# Design review: a nanobody against a pyrimidine/purine nucleoside phosphorylase

The target was a pyrimidine/purine nucleoside phosphorylase from Nitrosomonadales.

Target sequence: MSDRIDNVSVGKKANVFFDGKCVSHSVFFPDGSRKTVGVVLPHSKLTFNVGTPELMEISGGTCQVRIAGESGFKTYAEGSSFSVAANGSFDIHTDADAVHYVCSFG

The site was a patch of strands and adjoining loops, and the binder was a 116-residue nanobody (VHH).

Starting design: QVQLQESGGGLVQAGGSLRLSCVASGRTISNDYMVWFRQAPGKERKFVAAIDDDFIKYAESVKGRFTISRDNAKNTVHLQMNSLKPEDTAVYYCHSEDIPTGASYWGKGTQVTVSS

Predicted structure:
């Protein structure tokens, strides 16, 4: 099973959030679109604010996510995903393992 | 309120040049992922050129003819279009994207018409 995104340019400077608890790189597609590939470090409790609709695909590990306006936290493991509406937010909690993700915008 | 305003379009003969500008207000675009797209009548919107820090990318059809640049002091992105061809005829749109949040904005477009 391929764990790669092909035919992209990668931004060399990382996007660093929450004092290093979340780190990602932008990947740029030939059609001008952008995604990020990133990690949330173990034992993190973070809140992200979203400007445009986002799809978060979990590519490794397991996390708990609460999307603003929804009830409670839900578990998301490798192979699962969640969407956040424009101008929304979500809380993400990690335990012993880092959580790996791909974020799509729009 | 965030606005992107394109200018510099018009009618030009093949082989000519135009310089498009995209001026932003309501946010600073110096750290944004900035993209020019174009849309010909009856066609889908297509990628033309992009700039993000040191990263500059061009569609194959415009390489060597178009140059994207950024003037952060004027909160502006430019597209210098040289050696224009009739197939470059389109409405050109400026697009900005905030890297951290993905917040994005479109301009209203500027018409470029290249005559034979």
């Amino acid at each position: 099973m391929s764990d790669r995104i092909d035919n992209v340019s990668v931004g060399k400077k990382a996007n660093v959030f929450f004092d290093g608890k979340c780190v990602s790189h932008s990947v740029f597609f030939p059609d001008g679109s952008r995604k990020t590939v990133g990690v949330v470090l173990p034992h993190s409790k973070l809140t992200f604010n979203v400007g445009t609709p986002e799809l978060m695909e979990i590519s490794g590990g397991t996390c708990q996510v609460r999307i603003a306006g929804e009830s409670g936290f839900k578990t998301y493991a490798e192979g699962s995903s969640f969407s956040v509406a424009a101008n929304g937010s979500f809380d993400i909690h990690t335990d012993a393992d880092a959580v790996h993700y791909v974020c799509s915008f729009g | 309120q965030v606005q992107l305003q394109e200018s510099g379009g018009g009618l030009v003969q093949a082989g000519g040049s135009l310089r498009l500008s995209c001026v932003a207000s309501g946010r600073t675009i110096s750290n944004d992922y900035m993209v020019w797209f174009r849309q010909a009548p009856g066609k889908e919107r297509k990628f033309v050129a992009a700039i993000d820090d040191d990263f500059i990318k061009y569609a194959e059809s415009v390489k060597g003819r178009f140059t994207i640049s950024r003037d952060n002091a004027k909160n502006t992105v430019h597209l210098q279009m040289n050696s224009l061809k009739p197939e470059d005829t389109a409405v050109y749109y400026c697009h900005s994207e905030d890297i951290p949040t993905g917040a994005s904005y479109w301009g209203k477009g500027t018409q470029v018409t290249v005559s034979s």

Residues are numbered sequentially along each chain, not by an antibody scheme. Nothing was tested at the bench, so all structures and binding outcomes here are computed predictions.

In the starting design, binder Y33 in CDR1 lay against target F28, G32 and R34. From CDR2, D52 and F55 also met target F28, while framework F47 covered target D31 and G32. CDR3 engaged target R34, F17 and G51. Each design below made one edit to the reference, meaning the best design so far, and was compared with it.

## CDR3 and CDR1

Changing T to M at position 101 greatly reduced predicted binding. In CDR3, T101 had formed a backbone-to-backbone hydrogen bond with target G51, whereas the methionine design could not be placed reliably. Methionine has the same backbone groups, so its longer side chain may have disturbed the loop's fit.

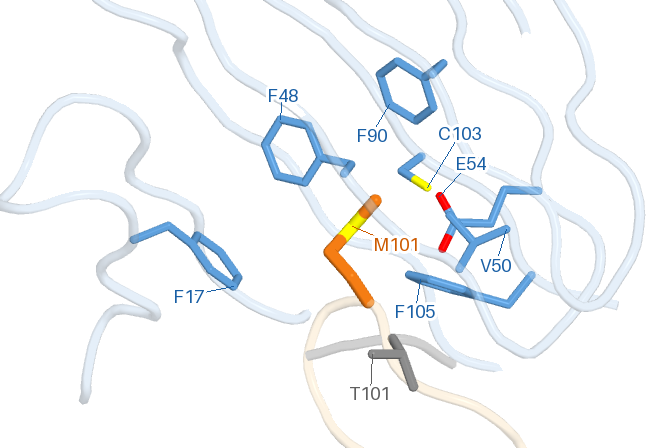
T to M at position 101 near target F17, V50 and F105, with the old side chain gray, the new one orange and target residues blue. Throughout, dashed lines are the polar contacts of just the one model drawn; the description keeps to bonds found in a majority of the models.

With Y to F at position 33, the design was a poorer predicted binder. Besides resting on target F28, G32 and R34, the tyrosine had hydrogen-bonded to the G32 backbone. Phenylalanine lacks only the hydroxyl, yet left the binding mode uncertain, suggesting that this group helped anchor CDR1.

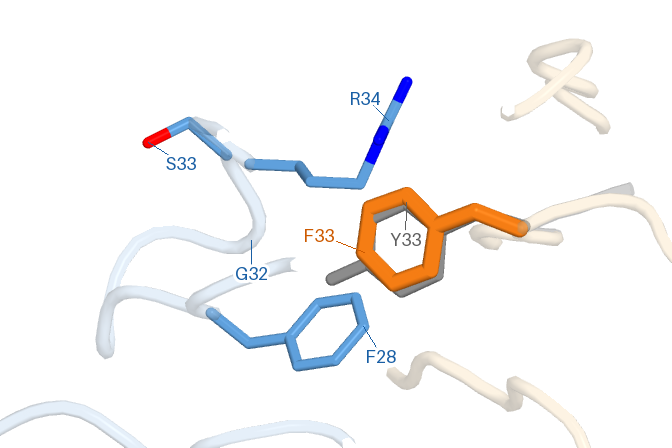
Y to F at position 33, with target F28, G32 and R34.

The design carrying I to D at position 99 was predicted to bind far more weakly. Binder I99 had leaned against target R34 and hydrogen-bonded to it through its own backbone. Aspartate could in principle pair with arginine, but no dependable complex emerged, so a charge was apparently no substitute for the isoleucine's fit.

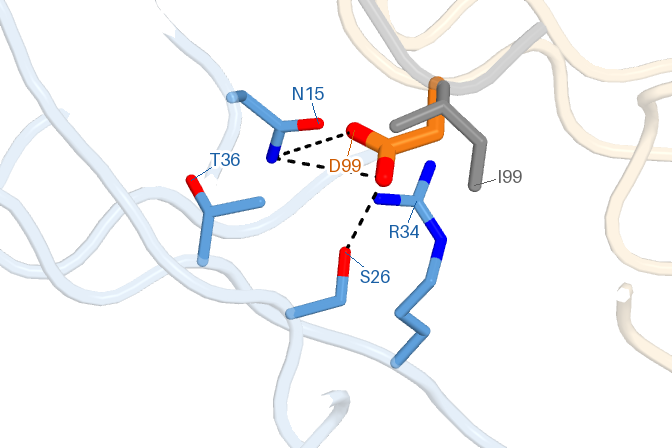
I to D at position 99, with target N15, S26, R34 and T36.

An edit of I to Y at position 99 gave a much poorer predicted binder. The contacts with target R34 again gave way to an uncertain placement. Since both a small acid and a large aromatic did badly, the position probably suited a compact aliphatic side chain. The starting design remained the reference.

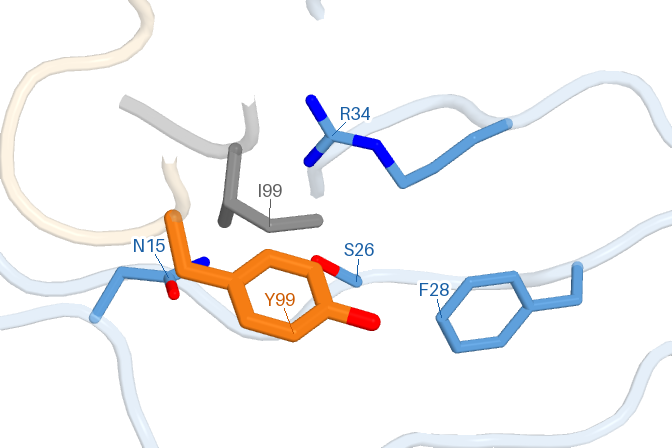
I to Y at position 99, with target N15, S26, F28 and R34.

## The target segment from F28 to G32

Predicted binding was improved by K to M at position 57. The CDR2 lysine had made no lasting contact, while methionine settled against target F29. A flexible, uncharged side chain suits an aromatic neighbour, which plausibly explained the gain. This design became the reference.

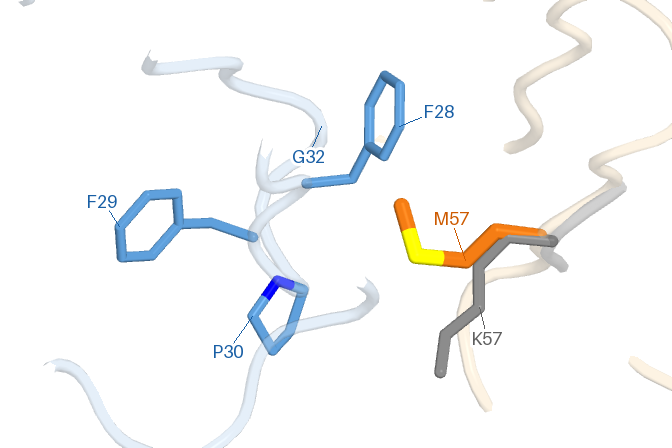
K to M at position 57, with target F28, F29, P30 and G32.

After V to Q at position 35, predicted binding was essentially unchanged. Valine had only grazed target G32, and glutamine reached its backbone with a hydrogen bond. The cost of taking an amide out of water may have offset that bond. The edit was not kept in this reference.

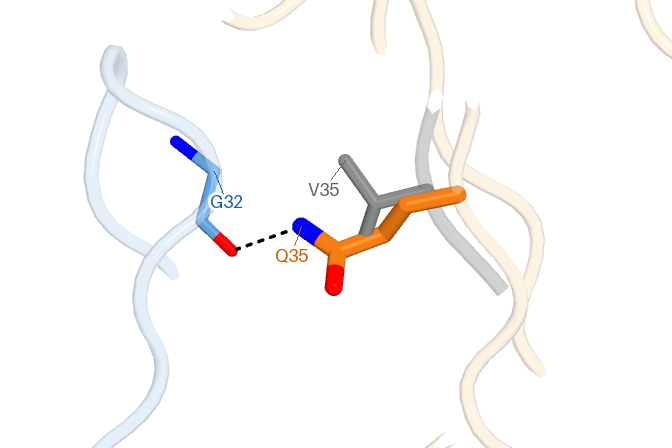
V to Q at position 35, with target G32.

## Around target R34 and T52

Editing E to T at position 97 sharply reduced predicted binding. Binder E97 had formed a salt bridge with target R34, which the short, neutral threonine scarcely reached. Contacts also disappeared between binder D52 and target F28 and between binder P100 and target F17, as did the backbone hydrogen bond from binder I99 to R34. The salt bridge thus seemed to hold a wider part of the interface in place.

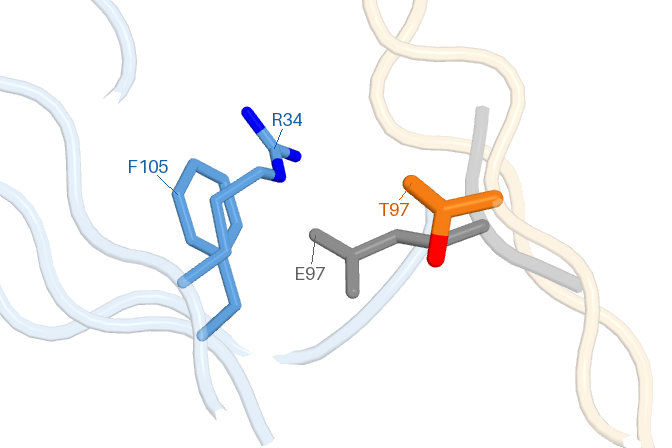
E to T at position 97, with target R34 and F105.

The design with Y to H at position 33 was a far poorer predicted binder. It had no trustworthy pose in which to trace contacts. Histidine's smaller, more polar ring probably could not both cover target F28 and reach the G32 backbone as tyrosine had.

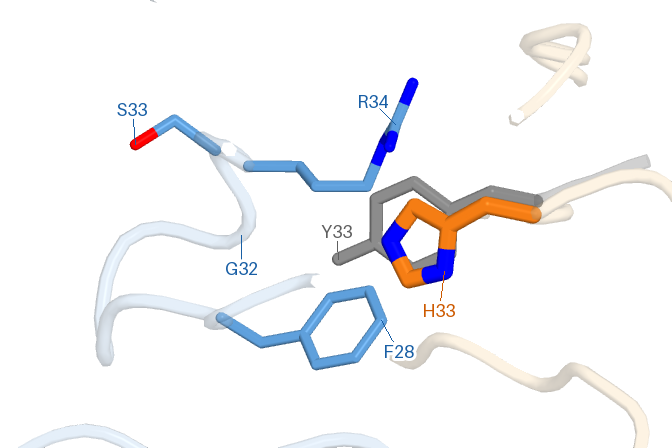
Y to H at position 33, with target F28, G32 and R34.

With Y to R at position 33, the nanobody was predicted to bind much more weakly. Its position on the target was unresolved. Arginine removed the ring that had lain against target F28 and R34, and may also have been repelled by the latter's positive charge.

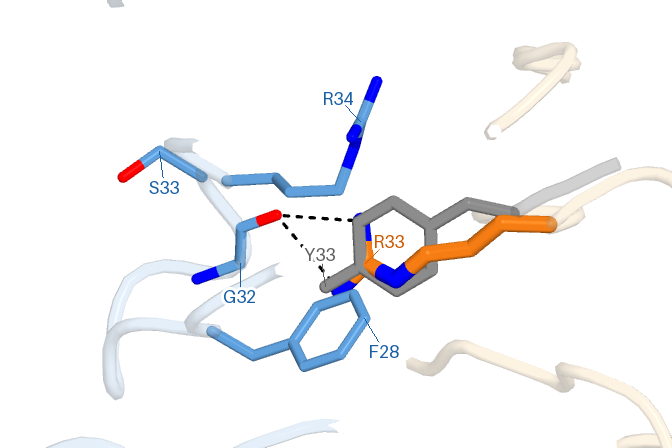
Y to R at position 33, with target F28, G32 and R34.

Predicted binding was reduced by S to T at position 104. The CDR3 serine had brushed target T52, and threonine kept no consistent contact. So slight a difference in contacts did not readily explain the result. The reference still carried only the edit at position 57.

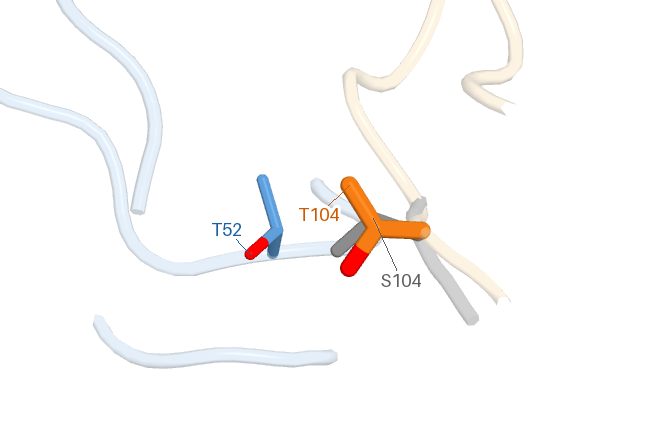
S to T at position 104, with target T52.

## Binder positions facing target F28 and G32

An edit of D to L at position 52 produced a better predicted binder. Both side chains sat against target F28, so the difference probably lay in their chemistry: leucine offered the ring a nonpolar surface where aspartate had put a charge. L52 joined M57 in the reference.

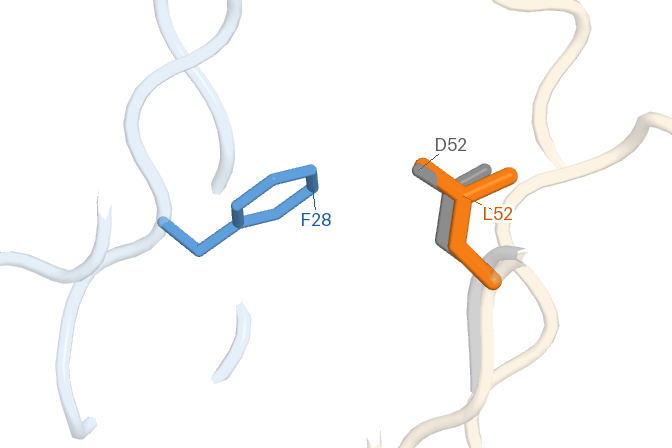
D to L at position 52, with target F28.

Made on this reference, V to Q at position 35 improved predicted binding. Glutamine fitted against target G32, which valine had hardly reached, this time without the backbone hydrogen bond. The same edit had been neutral when the binder had D52, so its value appeared to depend on position 52, though the contacts did not show how. Q35 was carried forward.

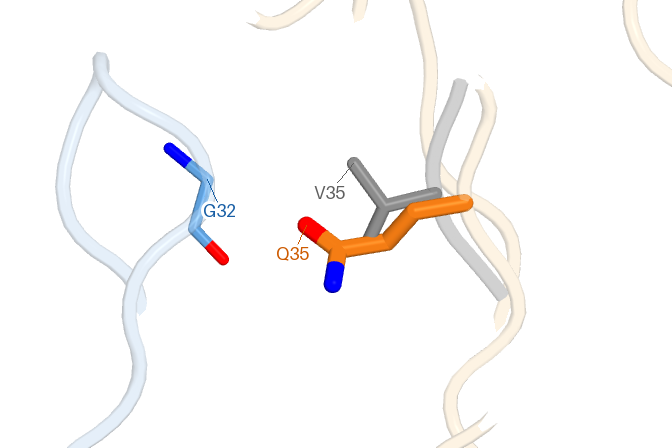
V to Q at position 35, shown beside target G32.

## The CDR loops across the site

Changing E to R at position 97 made the design a much poorer predicted binder. The acid that had paired with target R34 became a like charge, and no reliable complex was found. Together with the threonine result, this pointed to a need for negative charge here.

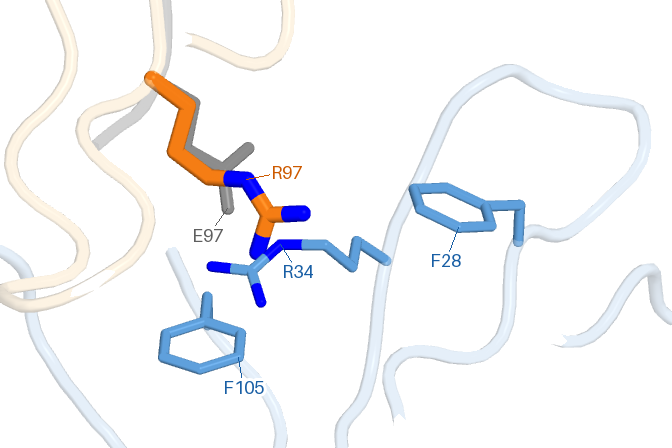
E to R at position 97, laid onto the reference's pose, with target F28, R34 and F105.

The design with M to R at position 57 was predicted to bind more weakly. In place of methionine's packing against target F29, arginine hydrogen-bonded to target S9 and the backbones of F28 and F29, and touched P30. Binder Q35 also gained a bond to the target G32 backbone. These polar contacts presumably repaid too little of the cost of shedding water, consistent with methionine also having outdone lysine.

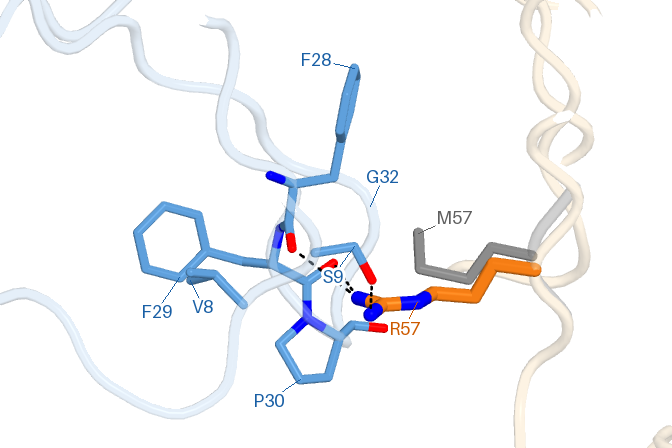
M to R at position 57, with target S9, F28, F29 and P30.

Following L to Y at position 52, predicted binding stayed about the same. Tyrosine met target F28 as leucine had, and binder Q35 picked up a hydrogen bond to the target G32 backbone. Either an aliphatic or an aromatic surface seemed to serve, and the reference kept leucine.

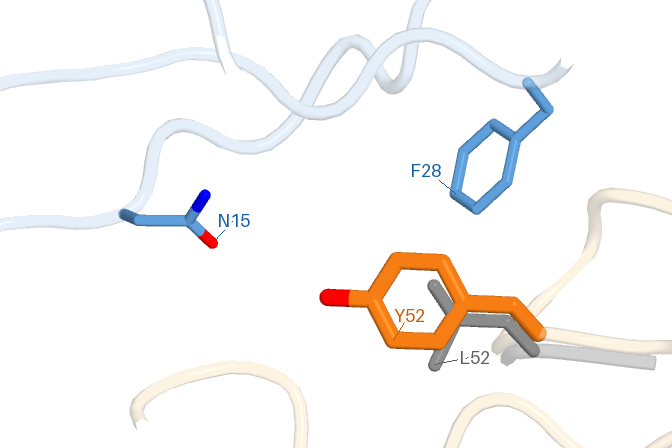
L to Y at position 52, with target N15 and F28.

Editing Y to L at position 33 reduced predicted binding. Leucine held on to target F28 but lost the contacts with G32 and R34, including the hydrogen bond. Nearby, binder L52 left target F28, binder M57 shifted from target F29 to F28, and binder Q35 bonded to the target G32 backbone. A nonpolar side chain apparently did only part of the tyrosine's job.

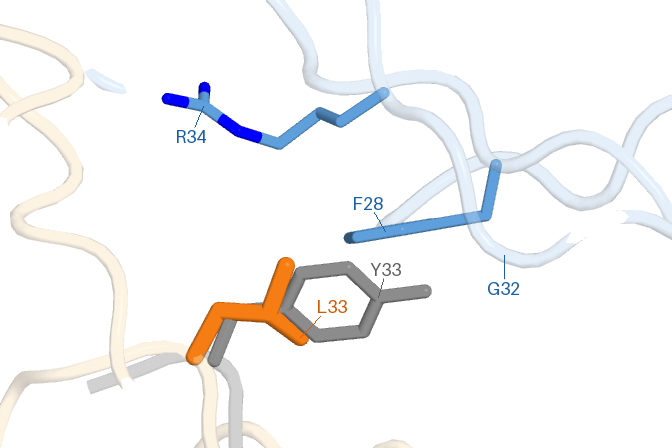
Y to L at position 33, with target F28, G32 and R34.

With G to M at position 102, predicted binding fell steeply. The CDR3 glycine had only skimmed target R34, T52 and F105, and the methionine design had no well-defined placement. There may have been no room for a large side chain, or the loop may have needed glycine's backbone freedom.

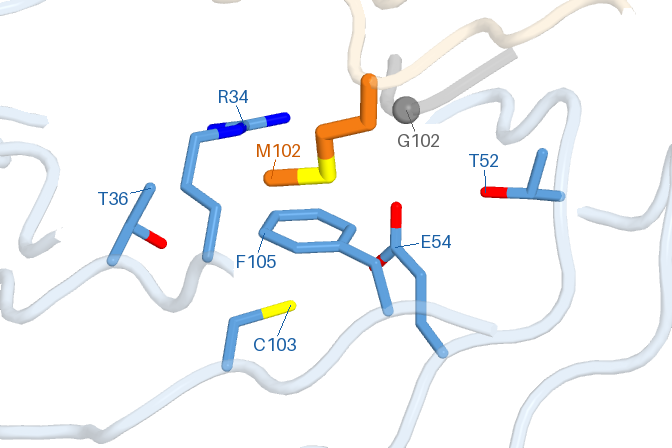
G to M at position 102, with target R34, T52, E54 and F105.

## The interface as a whole

The best design combined V to Q at position 35, D to L at position 52 and K to M at position 57. It was predicted to bind far more tightly than the starting design, with a confidently modelled interface.

Final design: QVQLQESGGGLVQAGGSLRLSCVASGRTISNDYMQWFRQAPGKERKFVAAILDDFIMYAESVKGRFTISRDNAKNTVHLQMNSLKPEDTAVYYCHSEDIPTGASYWGKGTQVTVSS

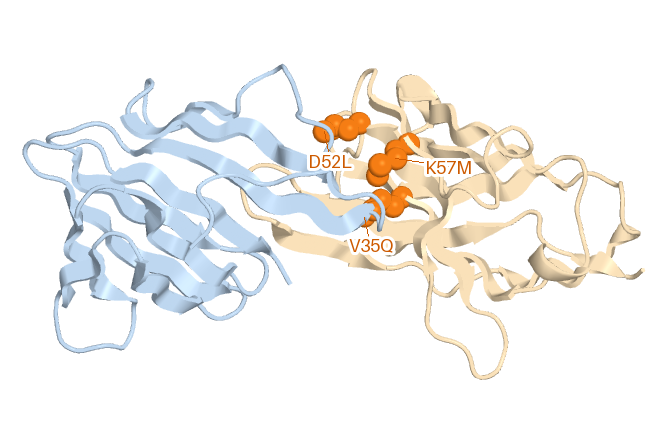
The whole final complex, with the target pale blue, the binder pale orange and the side chains that differ from the start as orange spheres.

The predictions favored a binder anchored around target F28, G32 and R34. That meant tyrosine at binder position 33, supplying both a ring and a hydroxyl, glutamate at 97 to pair with R34, and isoleucine at 99 to lie against it. Further along CDR3 they favored keeping the small residues T101, G102 and S104, although each was compared with only one alternative.

Beside that core, they favored uncharged packing against the target's phenylalanines: leucine or tyrosine at binder position 52 for F28, and methionine at 57 for F29. Glutamine at 35, against target G32, helped once L52 was present. They disfavored replacing Y33, removing or reversing the charge at 97, putting aspartate or tyrosine at 99, and adding a long side chain at 101 or 102. The charged residues seen at 52 and 57 also did less well, and extra hydrogen bonds alone were no sign of tighter predicted binding.